Interviewer: What is the target?

Designer: A response regulator from Pedobacter.

Interviewer: Here are the starting sequences.

Target: MMEKRILVVDNDDEMGDLFKEIFNDGSYTIFFHEETDDVFELIKAHDPHVIVLDYNLNGTNGGELCRQIKQNSEVSDIPVILFSGFPKAIYAAENYGYDAFIEKPFDIDEIKETIDTQIDRSTL

Binder, a 71-residue minibinder: MRRGESRAERRRRLEIQLRMYRMQLRRVKRRLAAAAAAGDDDPEQRREDEAQARRLRYKIERIKRELRELQ

The predicted pose of the binder on its target:
């Protein structure tokens, strides 16, 4: 059984530990970064099965990072989940190509189900 | 509420949820403070952020009550 690798980019430094607590059955590896100048370097370094991006990142737009990922055919198949604590962000985010959108604060069961669903769909 | 959940599992779930609500409240407060410092805010966005902060505080207090009841 292969580990499931989750890449999380979120400017709240507690989010990484929170994901590790949520996904704590030994089947998952969490790679957490508060920001990135180049999301493709992170993808290359971690080979994630799913990417979770905060919509409102310092100095950049997580939706824009999603669009960059989806426009690069080498990595466009990796599912991208956008997180946002901005209540109306879903309407602004429709054009970024994300595979799922989750509003913060999220239900623990919702994030677990979404992550597992996205990973399962990408591996058949 | 959740099928098959032990008291210990419910406590852990509530503690995680409390951390998430506190993190989001801090972000909303920072947004409000940044807009105030700039002196140029969107009144509708400000009202939405203030409402969100009120809802988050209410949810935090409710979770804190539930955690006390599990002790």
């Amino acid at each position: 059984m292969m580990e499931k690798r989750i890449l999380v980019v979120d400017n709240d430094d507690e989010m990484g530990d929170l994901f590790k607590e949520i996904f704590n059955d030994g089947s998952y590896t969490i790679f957490f970064h508060e920001e990135t100048d180049d999301v493709f370097e992170l993808i290359k370094a971690h080979d994630p099965h799913v990417i979770v991006l905060d919509y409102n990142l310092n100095g950049t737009n997580g939706g824009e990072l999603c669009r960059q990922i989806k426009q690069n055919s080498e990595v466009s198949d990796i599912p991208v989940i956008l997180f946002s604590g901005f209540p109306k962000a879903i309407y602004a985010a429709e054009n970024y190509g994300y595979d799922a959108f989750i509003e913060k604060p999220f239900d623990i069961d919702e994030i677990k189900e979404t992550i597992d669903t996205q990973i399962d769909r990408s591996t058949l | 509420m959740r099928r098959g959940e032990s008291r210990a599992e419910r406590r852990r779930r509530l503690e995680i949820q409390l951390r998430m609500y506190r993190m989001q409240l801090r972000r909303v407060k920072r947004r409000l403070a940044a807009a105030a410092a700039a002196g140029d805010d969107d009144p509708e966005q400000r009202r939405e952020d203030e409402a969100q902060a009120r809802r988050l505080r209410y949810k935090i207090e409710r979770i804190k009550r539930e955690l006390r009841e599990l002790q």

Where is the site?

Designer: It spans the target's helical residues M15, L18, I22 and I108, acidic neighbours such as D12 and E14, and loops around F86 and P105. Both the structures and the verdicts on binding are computed, not measured. Each step mutates the template, the best binder so far.

Interviewer: Start with I16E plus M20T, in the binder's first helix. Is the prediction stronger, weaker or no change?

Designer: Weaker. I16 lies against the target's L18, I22 and I108, and M20 against its L18 and F106. The variant has no reliable modelled pose. Polar side chains probably suit this oily patch poorly, though neither mutation is isolated.

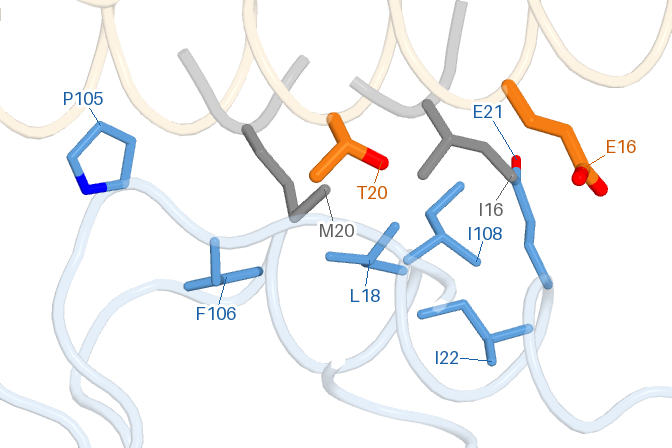
I16E and M20T near target L18, I22, F106 and I108, with old side chains gray, new ones orange and target residues blue. Throughout, dashed lines are the polar contacts of just the one model drawn; the text counts only contacts that most of the models share.

Interviewer: Tell me what R27E does to predicted affinity.

Designer: Raises it, so this becomes the template. Surprisingly, the first helix gives up salt bridges to the target's D10 and D54 and hydrogen bonds to N11 and N56, and puts glutamate near acidic D54. Ending repulsion with the target's K104 may help, but the contacts don't fully explain it.

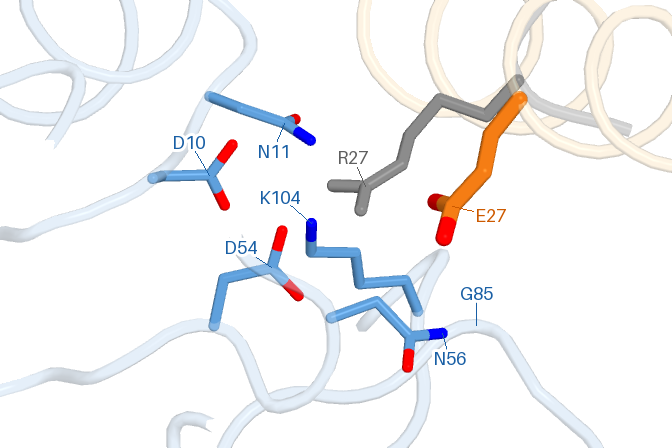
R27E with target D10, D54 and K104.

Interviewer: Is Q17L with M20L a predicted downgrade?

Designer: No, essentially a lateral move, and the template stays. In the first helix, L17 rests on the target's I108, which glutamine only grazes. L20 meets the target's L18 and F106, as methionine does.

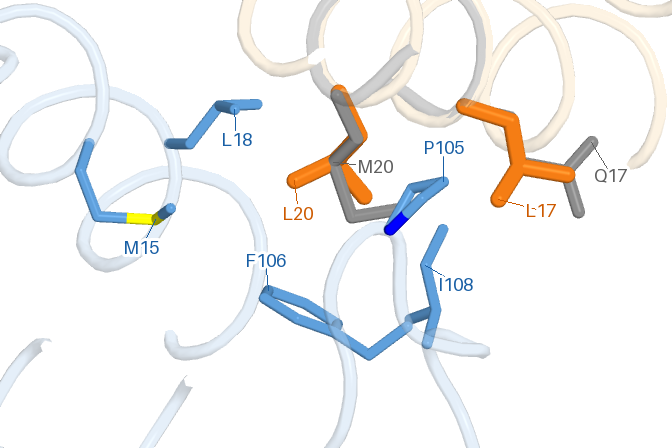
Q17L and M20L with target L18, F106 and I108.

Interviewer: Is M23F worth pursuing for binding?

Designer: No, it's predicted to bind worse. The ring keeps methionine's contacts with the target's D12, E14 and M15 and adds L18. However, binder I16 loses the target's L18 and I22, so the bulk may shift this helix.

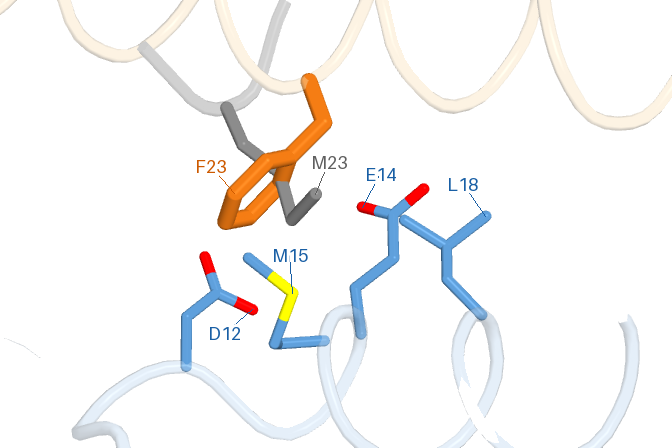
M23F with target D12, E14, M15 and L18.

Interviewer: Is the R12D, Q24M, R31Y variant expected to bind worse than the template?

Designer: Yes, worse. Along the first helix, position 12 loses a backbone hydrogen bond to the target's E21, and position 24 loses one to G85, plus contact with P105. Tyrosine, like arginine, touches the target's F86. The lost bonds are plausible culprits, but inseparable here.

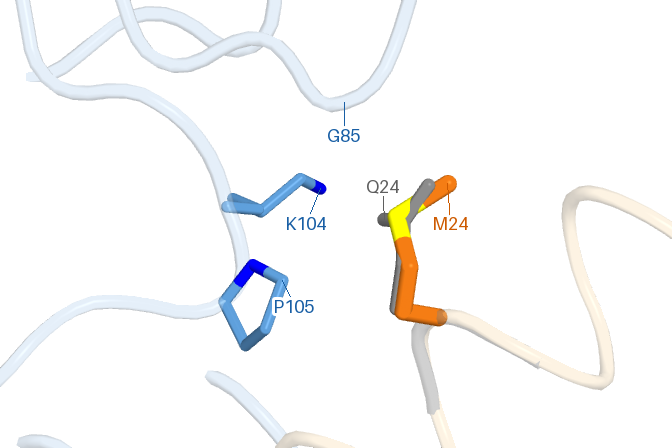
Q24M with target G85, K104 and P105.

Interviewer: Sort M23L with E48S and Q52S: stronger, weaker or unchanged?

Designer: A stronger binder, by prediction, and all three carry forward. L23 keeps methionine's partners. In the second helix, position 48 trades a salt bridge with the target's K88 for contact with P87, and 52 gives up P87 and a hydrogen bond to G85. Meanwhile, binder Q17 and Q24 gain hydrogen bonds to the target's backbone at I108 and F106. Smaller side chains may let the binder settle differently.

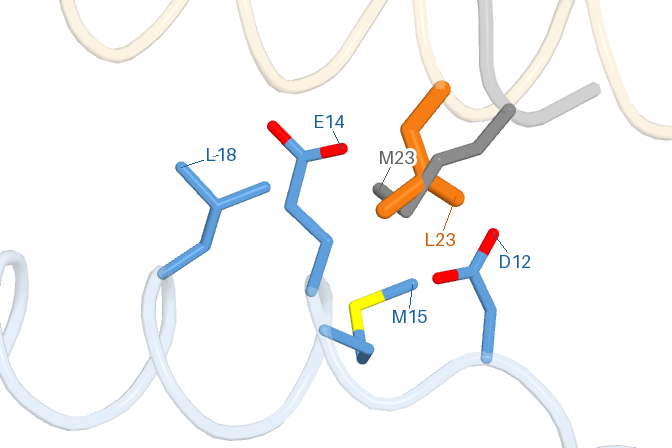
M23L with target D12, E14 and M15.

Interviewer: What do S48H and R55F together do to computed affinity?

Designer: They raise it, and both join the template. Histidine keeps serine's contact with the target's P87, reaches G85 and hydrogen-bonds to E103. Further along the second helix, phenylalanine replaces arginine against the target's P105, and aromatic rings often suit proline. Either could be responsible.

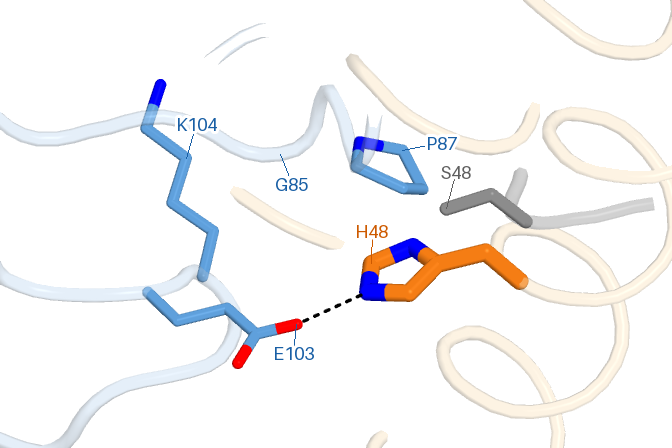
S48H with target G85, P87 and E103.

Interviewer: Should L56E be considered a downgrade?

Designer: Yes, a large predicted one. This second-helix position still touches the target's P105, but now sets a charge against a nonpolar ring, probably a poor match. Binder Y21, Q24 and S52 also lose contacts with that target loop.

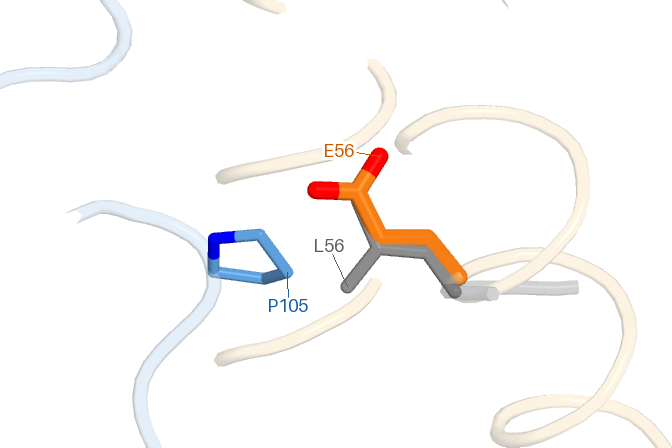
L56E with target P105.

Interviewer: Does Y21T merit pursuing?

Designer: No, modelled binding is worse. Tyrosine extends from the first helix to the target's D107, while threonine makes no lasting contact. It is probably too short.

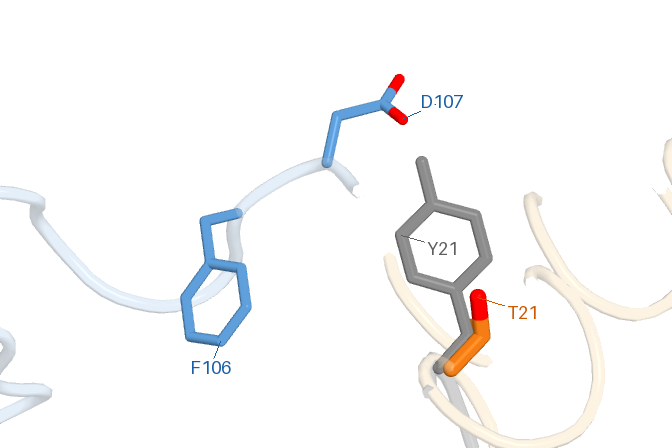
Y21T with target F106 and D107.

Interviewer: Is Q17L alone worse at binding than the template?

Designer: Yes, predicted to be far worse. Glutamine now touches the target's D107 and I108 and hydrogen-bonds to the I108 backbone. Leucine keeps only the nonpolar I108 contact. The earlier template lacks that bond, which may explain why Q17L with M20L is tolerated there.

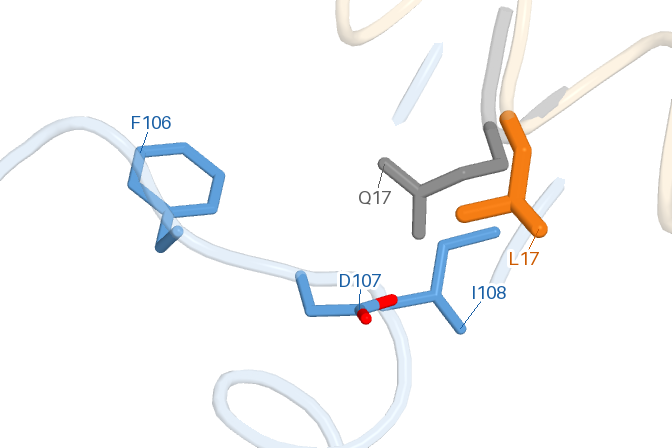
Q17L with target D107 and I108.

Interviewer: Which bin takes R26N with D42E and S52Y: stronger, weaker or no change?

Designer: Much weaker, as modelled. R26 in the first helix loses its salt bridges to the target's D12 and E14, and the loop residue D42 loses its bridge to K88. Tyrosine swaps serine's contact with the target's P105 for a backbone hydrogen bond to K104. Binder Q17 also loses its hydrogen bond, so the blame can't be pinned down.

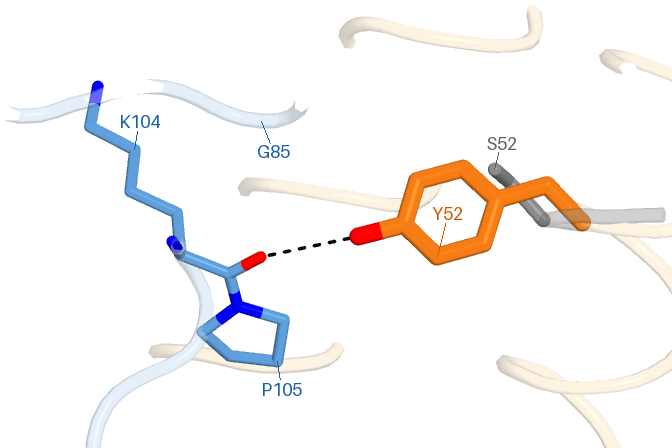
S52Y with target K104 and P105, the old binder overlaid on the new pose.

Interviewer: Tell me what R31V does to expected affinity.

Designer: Leaves it about unchanged, so we keep the template. Arginine leans on the target's F86 and valine has no stable partner, suggesting that contact contributes little.

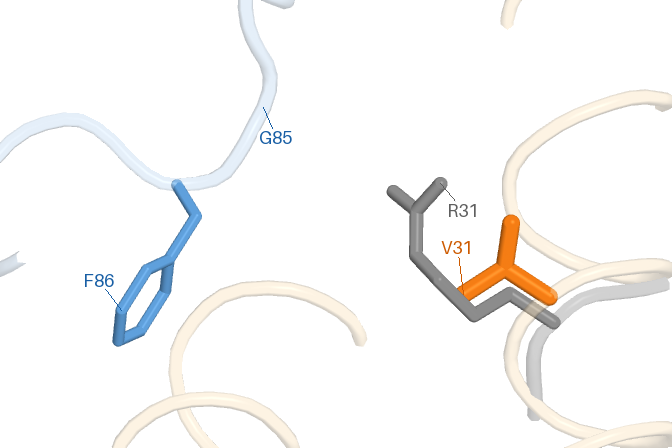
R31V with target G85 and F86.

Interviewer: Would M20L with L23F and E61A count as a downgrade?

Designer: No, the prediction is level, and the template stands. L20 keeps the target's L18, F106 and I108, exchanging M15 for D107. F23 again adds the target's L18, while binder I16 again loses I22. Position 61, in the second helix, has no steady target contact either way. Phenylalanine at 23 thus seems tolerable in some combinations.

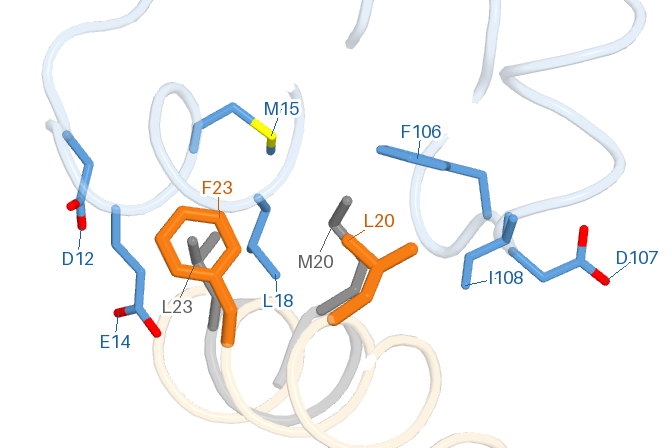
M20L and L23F with target M15, L18, F106 and I108.

Interviewer: Is I16K worth pursuing?

Designer: No, it's predicted to bind far worse. Isoleucine touches the target's E21, I22 and I108. Lysine keeps E21 and hydrogen-bonds to its backbone, but abandons both isoleucines. Together with the I16E variant, this suggests the spot needs a hydrophobic side chain.

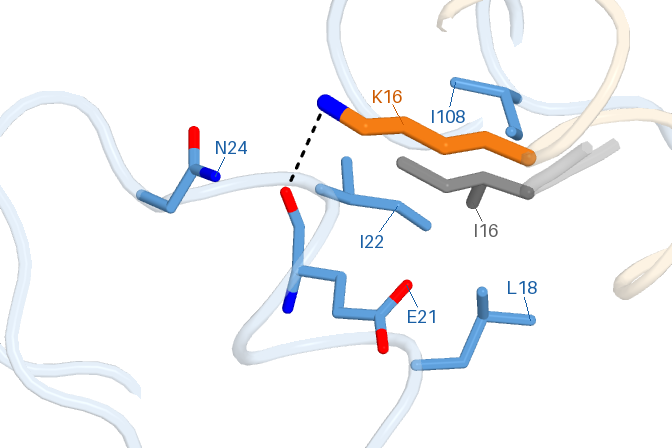
I16K with target E21, I22 and I108.

Interviewer: Does Y21L with E27D and R31I bind worse than the template?

Designer: Yes, far worse in the prediction. L21 loses the target's D107 and only brushes F106. E27 by now forms a salt bridge with the target's K104; aspartate keeps it, but sits near acidic D12 instead of D54. I31 retains the target's F86. Binder Q17 loses its hydrogen bond too. Losing tyrosine plausibly contributes, given Y21T.

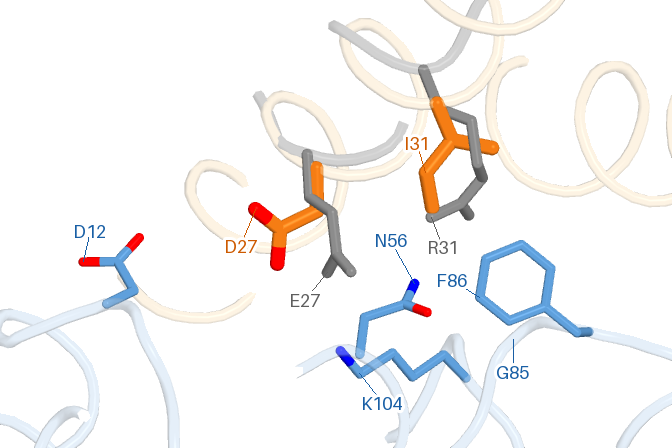
E27D and R31I with target D12, F86 and K104.

Interviewer: Sort Q17D with R31Q: stronger, weaker or the same?

Designer: A weaker predicted binder. Aspartate loses glutamine's hydrogen bond and D107 contact, hardly reaching the target's I108. Q31 leaves the target's F86 and skims N56. Since R31V is neutral, position 17 is the likelier cause.

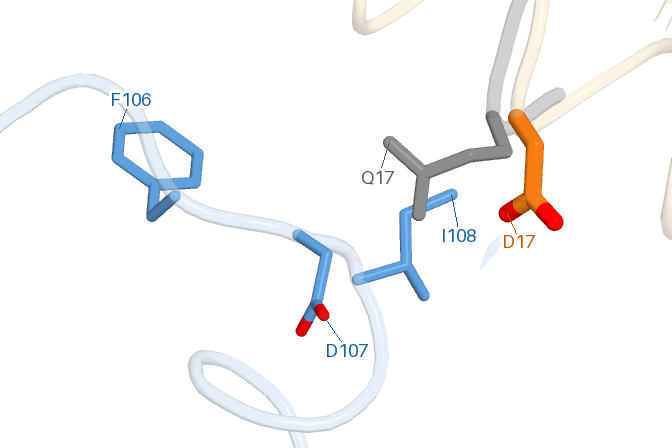
Q17D with target D107 and I108.

Interviewer: Which design comes out best overall?

Designer: The one carrying M23L, R27E, E48H, Q52S and R55F. It is predicted to bind far better than the start, with a confidently modelled interface.

Its sequence is: MRRGESRAERRRRLEIQLRMYRLQLREVKRRLAAAAAAGDDDPEQRRHDEASARFLRYKIERIKRELRELQ

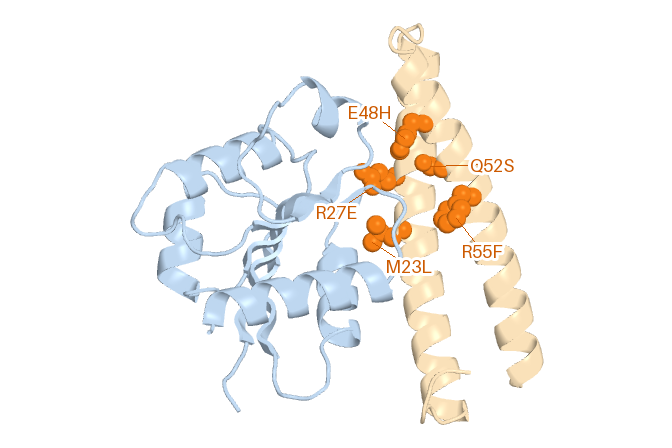
The final complex, target pale blue and binder pale orange, with side chains that differ from the start as orange spheres.

Interviewer: So what does this target want from a binder?

Designer: The predictions favor hydrophobic side chains at binder positions 16 and 20, covering the target's patch of L18, I22, F106 and I108, and leucine at 56 against its P105. They favor glutamine at 17 for its backbone hydrogen bond, tyrosine at 21 to reach the target's D107, and glutamate over arginine at 27, beside its K104.

Support for L23, H48, small S52 and aromatic F55 comes only from combined mutations. The same holds for keeping Q24, which bonds to the target's backbone, and R26, which pairs with its D12 and E14. Position 31 looks more forgiving.

Avoid charges at 16 and 56, shortening 21, or giving up the hydrogen bond at 17, and be cautious with bulk at 23.